# Reading the mutations of a minibinder against a DUF4157 protein

The target is a DUF4157 domain-containing protein from Paenibacillus.

Target sequence: MQLRHVDKVAGDAGIGLKGVKIEIVRDAELVGKDLYGWADPKGNRIVLYPDAFSSKENLVKTLGHERIHIYQTKVFGKPQDPETLLEYEKGAYGSESSWWEYYQRRER

Starting binder sequence: MSKKEKLRVLREFLEFLKESGEEEFSKDFALQLFFQMLMKKDISPEDKFELAKLFWNFVMNQPGKISIKQIEEFIKKVKAA

Computed backbone of the complex, before any changes:
Amino acid sequence: MQLRHVDKVAGDAGIGLKGVKIEIVRDAELVGKDLYGWADPKGNRIVLYPDAFSSKENLVKTLGHERIHIYQTKVFGKPQDPETLLEYEKGAYGSESSWWEYYQRRER
Amino acid sequence: MSKKEKLRVLREFLEFLKESGEEEFSKDFALQLFFQMLMKKDISPEDKFELAKLFWNFVMNQPGKISIKQIEEFIKKVKAA
Repeated sequence: MQLRHVDKVAGDAGIGLKGVKIEIVRDAELVGKDLYGWADPKGNRIVLYPDAFSSKENLVKTLGHERIHIYQTKVFGKPQDPETLLEYEKGAYGSESSWWEYYQRRER
Repeated sequence: MSKKEKLRVLREFLEFLKESGEEEFSKDFALQLFFQMLMKKDISPEDKFELAKLFWNFVMNQPGKISIKQIEEFIKKVKAA
């Protein structure tokens, strides 16, 4: 059920998950802690935490954010200094509104 | 950036990690989550970079995984500085 929901939302947002493993953490102690997601590019995996599911907007933004991290690492390599890691986060964070706006335009 | 503000951010991150129940974390996990938290803070880009460098240098000086104890000791050093 929940994985099909993630697949549907990602598809509507234009977020390609082909070959990407989705792991969902269901730890109630993490609710409200502002932990949304984590990317493991080596494992081609996105980890979603409870707060990612607090709204459709948060789920779209989290999926897009973490998907960008997989792209960045695969194409440009693992960050070797804090400047690069900040730039990766800035880029992924900066993409979030675009994923959400696209989702909203395509939602039927 | 004030020492008080640095400590607040670092302690917030420590509390978050402690609630997971895990005692150790990969460097990649710790860095990614700290930097994500940092990007959401309402502080200047210069202060974000200062904290980013501080935490990065701490993590990279550890010989392996990052432990809760290591972060606690790091916070004590920041407080004492």

Every structure described here, and every verdict on whether a mutation strengthens, weakens or preserves binding, is computed rather than measured.

## 1. Tryptophan 56 to threonine

The starting design is our first incumbent, the design to beat. Its Trp56, on helix 3, lies against the target's Gln80, Asp81, Pro82 and Leu85. The threonine variant shows poorer predicted binding.

The binder can no longer be placed on the target with confidence, so there are no new contacts to read. Threonine is probably too small to cover the surface that the broad indole ring spans.

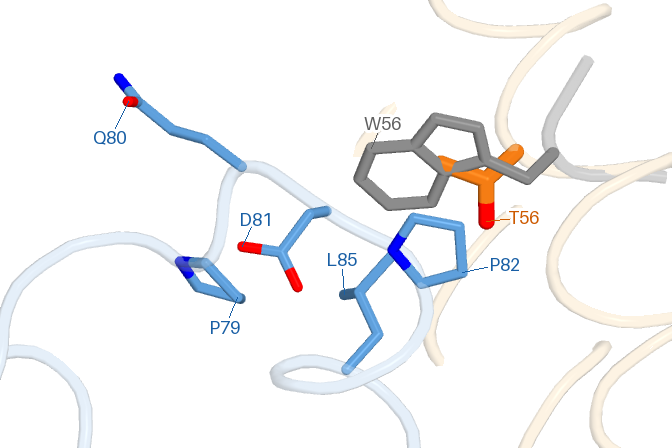
Tryptophan 56 to threonine, with the old side chain in gray, the new one in orange, and target residues including Gln80, Pro82 and Leu85 in blue. Throughout, dashed lines are the polar contacts of just the one model drawn; the text goes by what most predictions agree on, which may be fewer bonds.

## 2. Phenylalanine 16 to tyrosine

Phe16, on the binder's first helix, rests on target Leu35. If we introduce tyrosine here, we see steady predicted binding, and the incumbent stays.

The new ring only grazes target Lys33 and Asp34. Its added hydroxyl seems to find no useful partner on this loop.

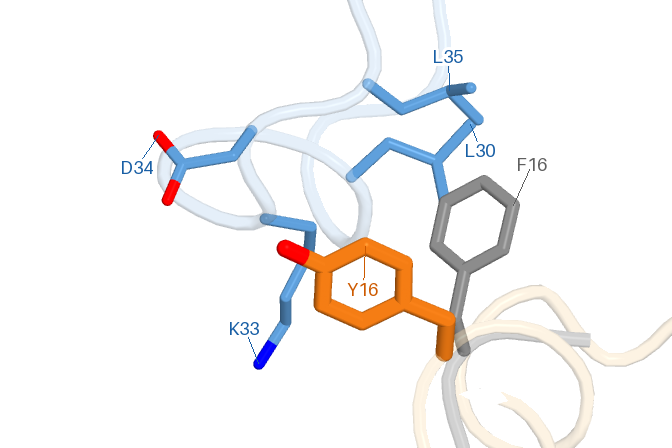
Phenylalanine 16 to tyrosine, beside target Lys33, Asp34 and Leu35.

## 3. Glutamine 32 to valine and tryptophan 56 to lysine

Binder Gln32, on helix 2, sits against target Trp38 and Ala39 and hydrogen-bonds to the Ala39 backbone. Binder Trp56 covers the target patch around Pro82. Carrying both mutations, the modelled complex appears less stable than the incumbent.

No reliable binding arrangement emerges. Trading a flat ring for a flexible, charged lysine could be enough to explain this, given the threonine result, but this variant cannot separate the two mutations.

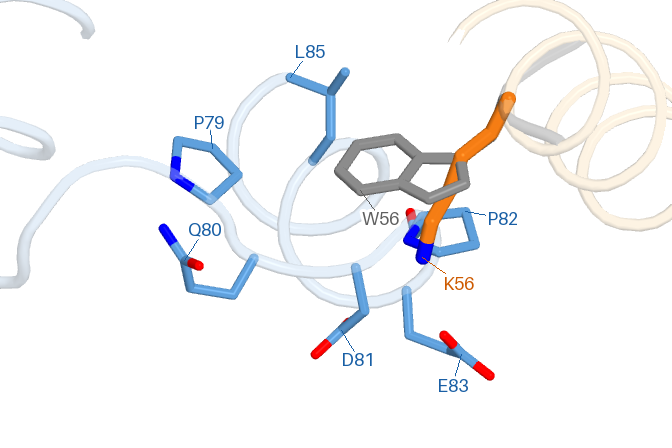
Tryptophan 56 to lysine, with the variant laid onto the earlier design's pose near target Gln80, Pro82 and Leu85.

## 4. Lysine 53 to arginine

Lys53, on the binder's third helix, just brushes target Pro82. The arginine variant shows essentially unchanged predicted binding and is not kept.

Arg53 settles against target Pro82 and forms a salt bridge with target Glu83. Charged groups give up favorable contact with water in order to pair, which may be why an attractive-looking bridge earns so little.

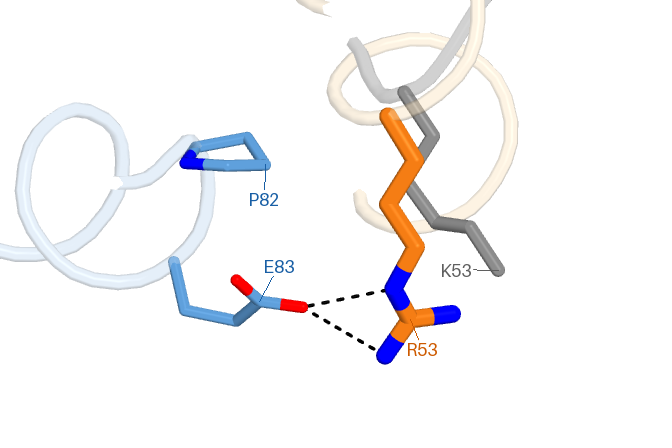
Lysine 53 to arginine, with target Pro82 and Glu83.

## 5. Glutamine 32 to valine and phenylalanine 49 to glutamate

Binder Gln32 meets the target strand at Trp38 and Ala39, while Phe49, on binder helix 3, leans on target Glu83 and Leu86. If we introduce both mutations, computed binding holds about level, so the incumbent stands.

Val32 still touches target Trp38 but cannot make the backbone hydrogen bond. Glu49 brings a negative charge close to target Glu83, which also gains a salt bridge from binder Lys53. Gains and losses may cancel, and the hydrogen bond appears dispensable in this combination.

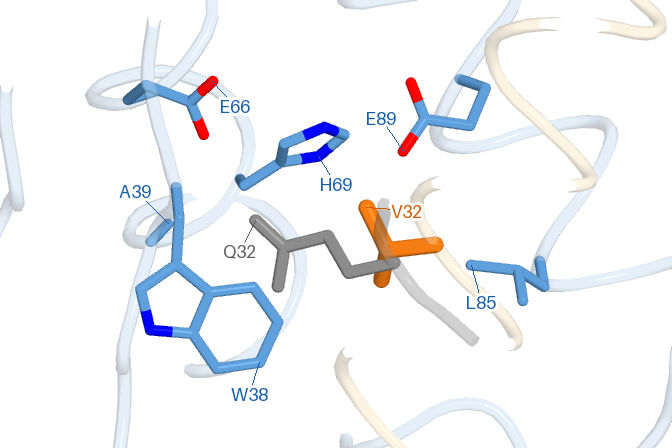
Glutamine 32 to valine, among target residues including Trp38, Ala39 and His69.

## 6. Tryptophan 56 to tyrosine

Binder Trp56 spans the target's loop residues Gln80 and Asp81 and its helical residues Pro82 and Leu85. With tyrosine in its place, the predicted complex appears less stable than the incumbent.

The binder's placement is again uncertain. Even another aromatic residue falls short, which suggests that the patch needs the size and shape of tryptophan's fused rings.

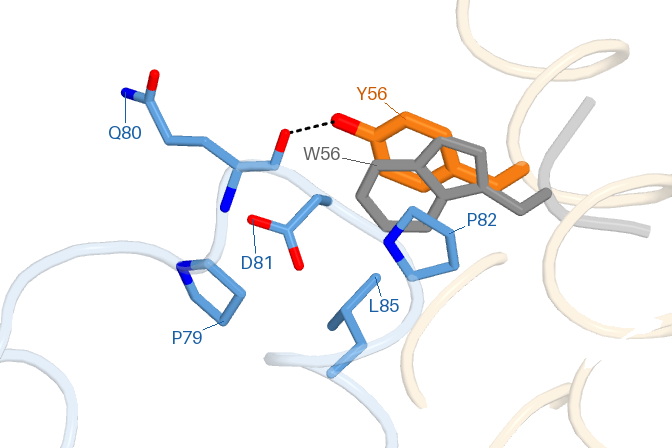
Tryptophan 56 to tyrosine, near target Gln80, Asp81, Pro82 and Leu85.

## 7. Methionine 39 to arginine

Met39, on binder helix 2, lies along target Lys90. The arginine variant shows weaker predicted binding.

The model offers no trustworthy geometry to inspect. A plausible reading is that methionine suits the hydrocarbon stem of the lysine, whereas arginine brings a positive charge near its positive tip.

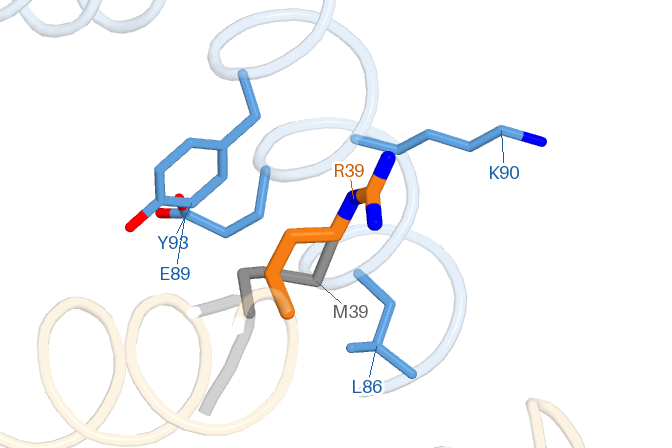
Methionine 39 to arginine, with target Leu86, Glu89, Lys90 and Tyr93.

## 8. Aspartate 28 to glutamate

Asp28, on binder helix 2, forms a salt bridge with target Lys78. If we lengthen it to glutamate, we see much the same predicted binding, and aspartate stays.

The bridge survives, probably because the flexible lysine accommodates either length. Binder Leu31 and Met39 pick up contacts with target Leu85 and Glu89, respectively, without evident benefit.

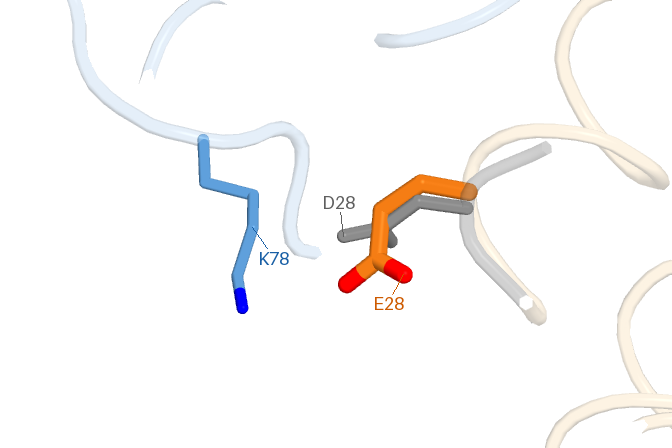
Aspartate 28 to glutamate, opposite target Lys78.

## 9. Phenylalanine 49 to leucine

Binder Phe49 contacts Glu83 and Leu86 on a target helix. Carrying leucine there, the modelled complex appears more stable than the incumbent, and this variant takes over.

Leu49 keeps both partners, and binder Lys53 gains a salt bridge with target Glu83. That bridge also appears alongside Glu49 with no net gain, so it may not be the whole explanation. Leucine perhaps fits more easily than the rigid ring while remaining nonpolar against target Leu86.

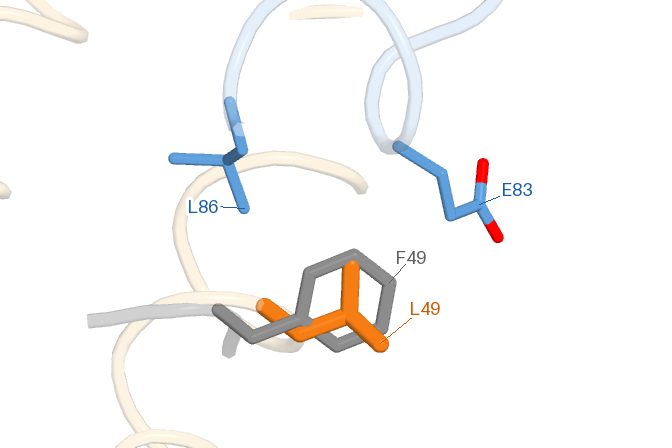
Phenylalanine 49 to leucine, against target Glu83 and Leu86.

## 10. Glutamine 36 to glutamate

Gln36, on binder helix 2, touches target Glu89. The glutamate variant shows no real change in predicted binding and is set aside.

Glu36 contacts target His65 and hydrogen-bonds to it, but also lies near the target's acidic Glu66 and Glu89. Repulsion likely offsets what the new bond provides.

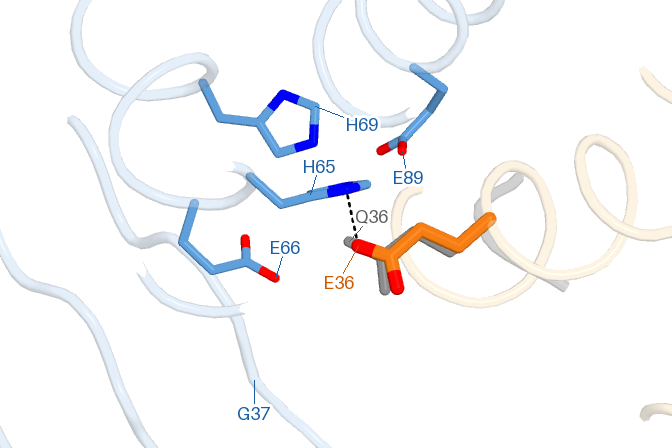
Glutamine 36 to glutamate, with target His65, Glu66, His69 and Glu89.

## 11. Glutamine 32 to methionine

Binder Gln32 combines contact with target Trp38 and a hydrogen bond to the backbone of target Ala39. If we introduce methionine, we see looser predicted binding.

Met32 lies against target Trp38 and His69 and makes no hydrogen bond. The variant with Val32 and Glu49 tolerates losing that bond, so the cost here may come from pushing a longer nonpolar chain into polar surroundings with nothing to compensate.

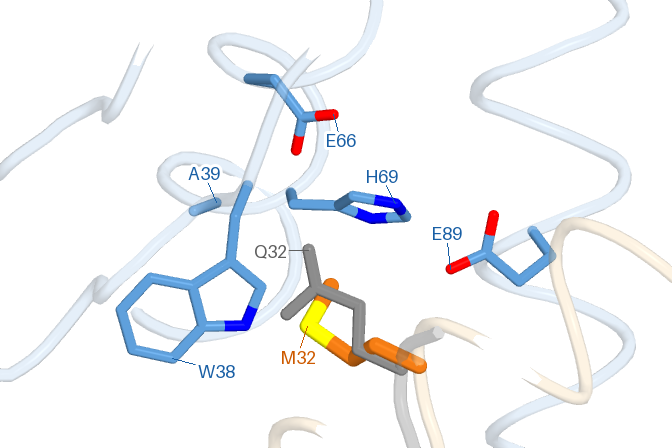
Glutamine 32 to methionine, near target Trp38, Ala39 and His69.

## 12. Phenylalanine 16 to methionine

Binder Phe16 makes a nonpolar contact with target Leu35. Carrying methionine instead, the computed complex appears about as stable as the incumbent, which we keep.

Met16 only skims target Lys33, Asp34 and Leu35, while binder Glu19 regains a salt bridge to target Lys33 seen in the starting design. Together with the tyrosine result, this suggests that position 16 accepts various large side chains.

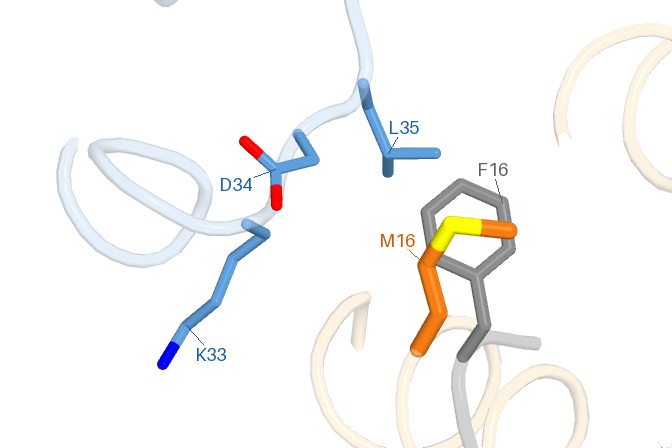
Phenylalanine 16 to methionine, alongside target Lys33, Asp34 and Leu35.

## 13. Phenylalanine 35 to tyrosine

Phe35, on binder helix 2, sits on a nonpolar patch formed by target Pro82, Leu85 and Leu86. The tyrosine variant shows similar predicted binding and is not carried forward.

Tyr35 keeps the same neighbors, and binder Leu31 comes into contact with target Leu85. The hydroxyl seems to be accommodated, but these nonpolar side chains have no hydrogen bond to offer it.

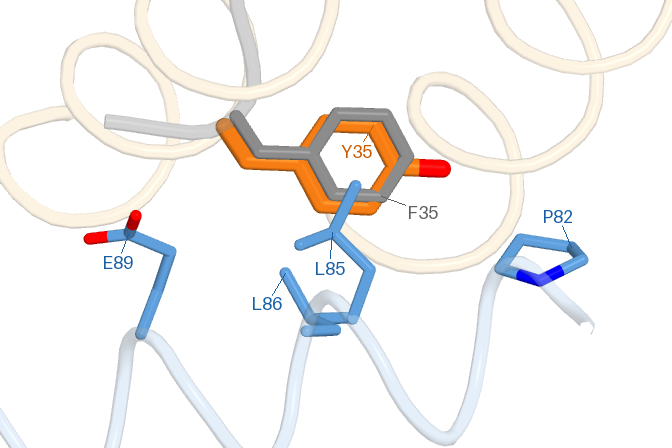
Phenylalanine 35 to tyrosine, with target Pro82, Leu85 and Leu86.

## 14. Glutamine 32 to lysine

Binder Gln32 reaches across to target Trp38 and the Ala39 backbone. If we put lysine there, we see steady computed binding, and glutamine remains.

Lys32 keeps the Trp38 contact and trades the hydrogen bond for a salt bridge with target Glu66. Elsewhere, binder Phe29 meets target Tyr49, and binder Phe16 loses its packing against target Leu35. Unlike methionine, lysine finds a charged partner for its tip, which may explain why it breaks even.

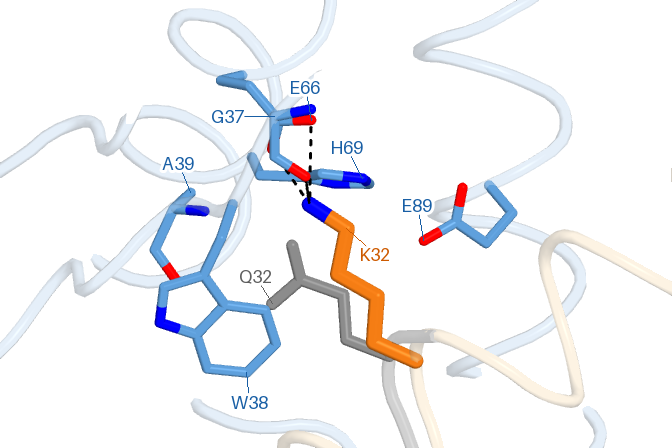
Glutamine 32 to lysine, near target Trp38, Ala39 and Glu66.

## 15. Serine 20 to threonine

Ser20, on binder helix 1, makes only glancing contact with target Leu30. Carrying threonine, the modelled complex appears far more stable than the incumbent, and this variant replaces it.

Thr20 itself touches target Leu30 and Leu35 only lightly, but binder Phe29 now rests on target Leu35 and Tyr49. The added methyl group may help this nonpolar cluster settle, although such modest changes in contact do not fully explain so large a gain.

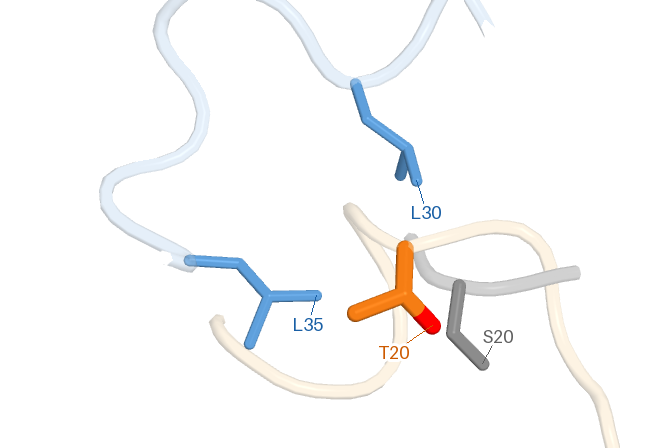
Serine 20 to threonine, beside target Leu30 and Leu35.

## 16. Methionine 39 to isoleucine

In the incumbent, Met39 contacts target Glu89 and Lys90. The isoleucine variant shows better predicted binding and becomes the incumbent.

Ile39 keeps those contacts and adds target Leu86 and Tyr93, reaching across successive turns of the target helix. A branched, uncharged side chain probably fills this surface well, a reading consistent with arginine's poor showing.

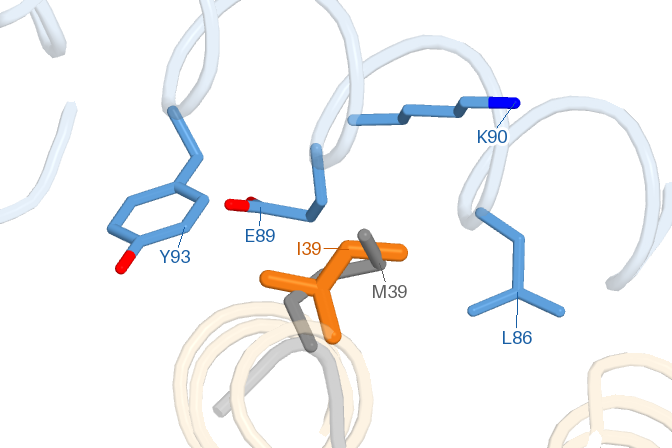
Methionine 39 to isoleucine, against target Leu86, Glu89, Lys90 and Tyr93.

## 17. Glutamate 19 to glycine and phenylalanine 35 to alanine

Glu19, on binder helix 1, leans on target Lys33, and binder Phe35 covers target Pro82, Leu85 and Leu86. If we introduce both mutations, we see tighter predicted binding, and both pass into the incumbent.

Gly19 scarcely reaches target Leu30 and Lys33, while Ala35 sits against target Leu85 and Glu89. Binder Leu31, Leu38 and Trp56 gain contacts with target Leu85, Leu86 and Pro79, respectively, though binder Phe29 loses target Tyr49. Removing bulk may let the helices sit closer to the target. Neither mutation is tested alone, so the credit belongs to the pair.

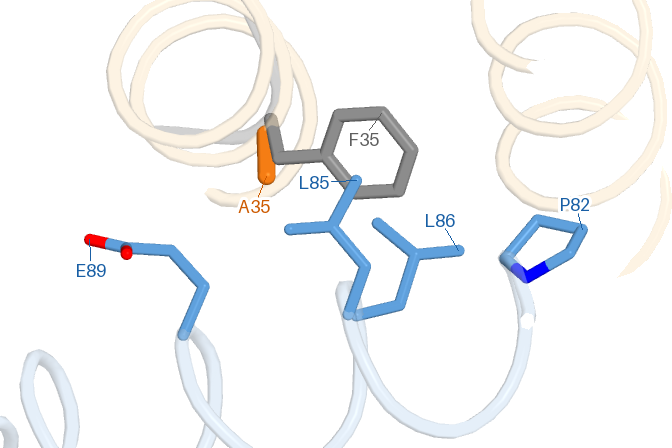
Phenylalanine 35 to alanine, with target Pro82, Leu85, Leu86 and Glu89.

## 18. Glutamine 32 to tyrosine

Binder Gln32 now touches target Trp38 and His69 and still hydrogen-bonds to the backbone of target Ala39. Carrying tyrosine, the predicted complex appears less stable than the incumbent.

Tyr32 contacts both target rings but loses the hydrogen bond. Binder Asp28 moves against target Trp38 and away from the like charge of target Asp40, without rescuing the variant. As with methionine, the likely problem is a large side chain that finds no polar partner.

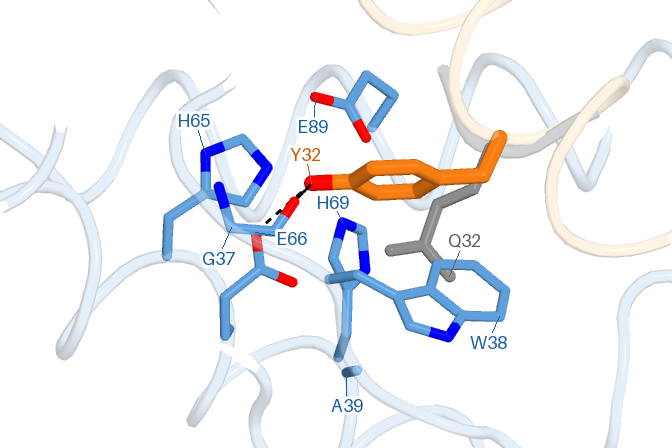
Glutamine 32 to tyrosine, among target residues including Trp38, Ala39 and His69.

## The best design and what the target wants

The best design is variant 17, whose predicted binding is far better than that of the start. It carries glutamate 19 to glycine, serine 20 to threonine, phenylalanine 35 to alanine, methionine 39 to isoleucine and phenylalanine 49 to leucine.

Final binder sequence: MSKKEKLRVLREFLEFLKGTGEEEFSKDFALQLFAQMLIKKDISPEDKLELAKLFWNFVMNQPGKISIKQIEEFIKKVKAA

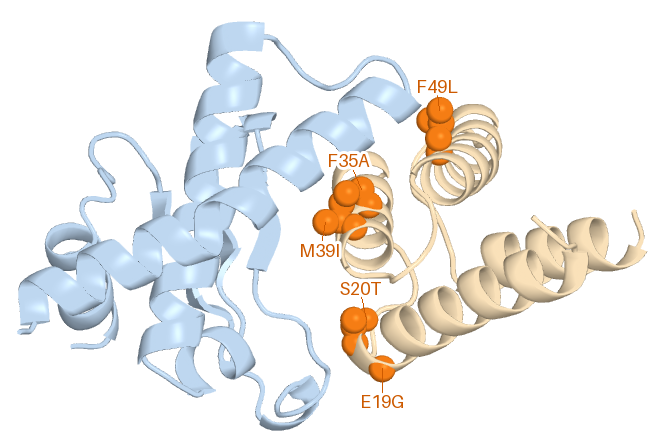
The whole final complex, with the target in pale blue, the binder in pale orange, and the side chains that differ from the start as orange spheres.

Along the target helix from Pro82 to Tyr93, the predictions favor well-fitted nonpolar side chains on the binder: tryptophan at 56, where the helix meets its preceding loop, leucine at 49 and isoleucine at 39. Alanine at 35 is favored in company with glycine at 19, and binder Leu31, Leu38 and Ala52 complete the cover over target Leu85 and Leu86.

Around target Leu35, they favor the binder's nonpolar Phe16, Phe29 and Leu33, with threonine strongly preferred to serine at 20. Beside target Trp38, binder position 32 is well served by a side chain that finds a polar partner, as glutamine and lysine do. Binder Asp28 and Lys53 pair with target Lys78 and Glu83, though an added salt bridge does not reliably improve predicted binding.

The predictions argue against replacing binder Trp56, even with tyrosine, against arginine at 39 near target Lys90, and against methionine or tyrosine at 32.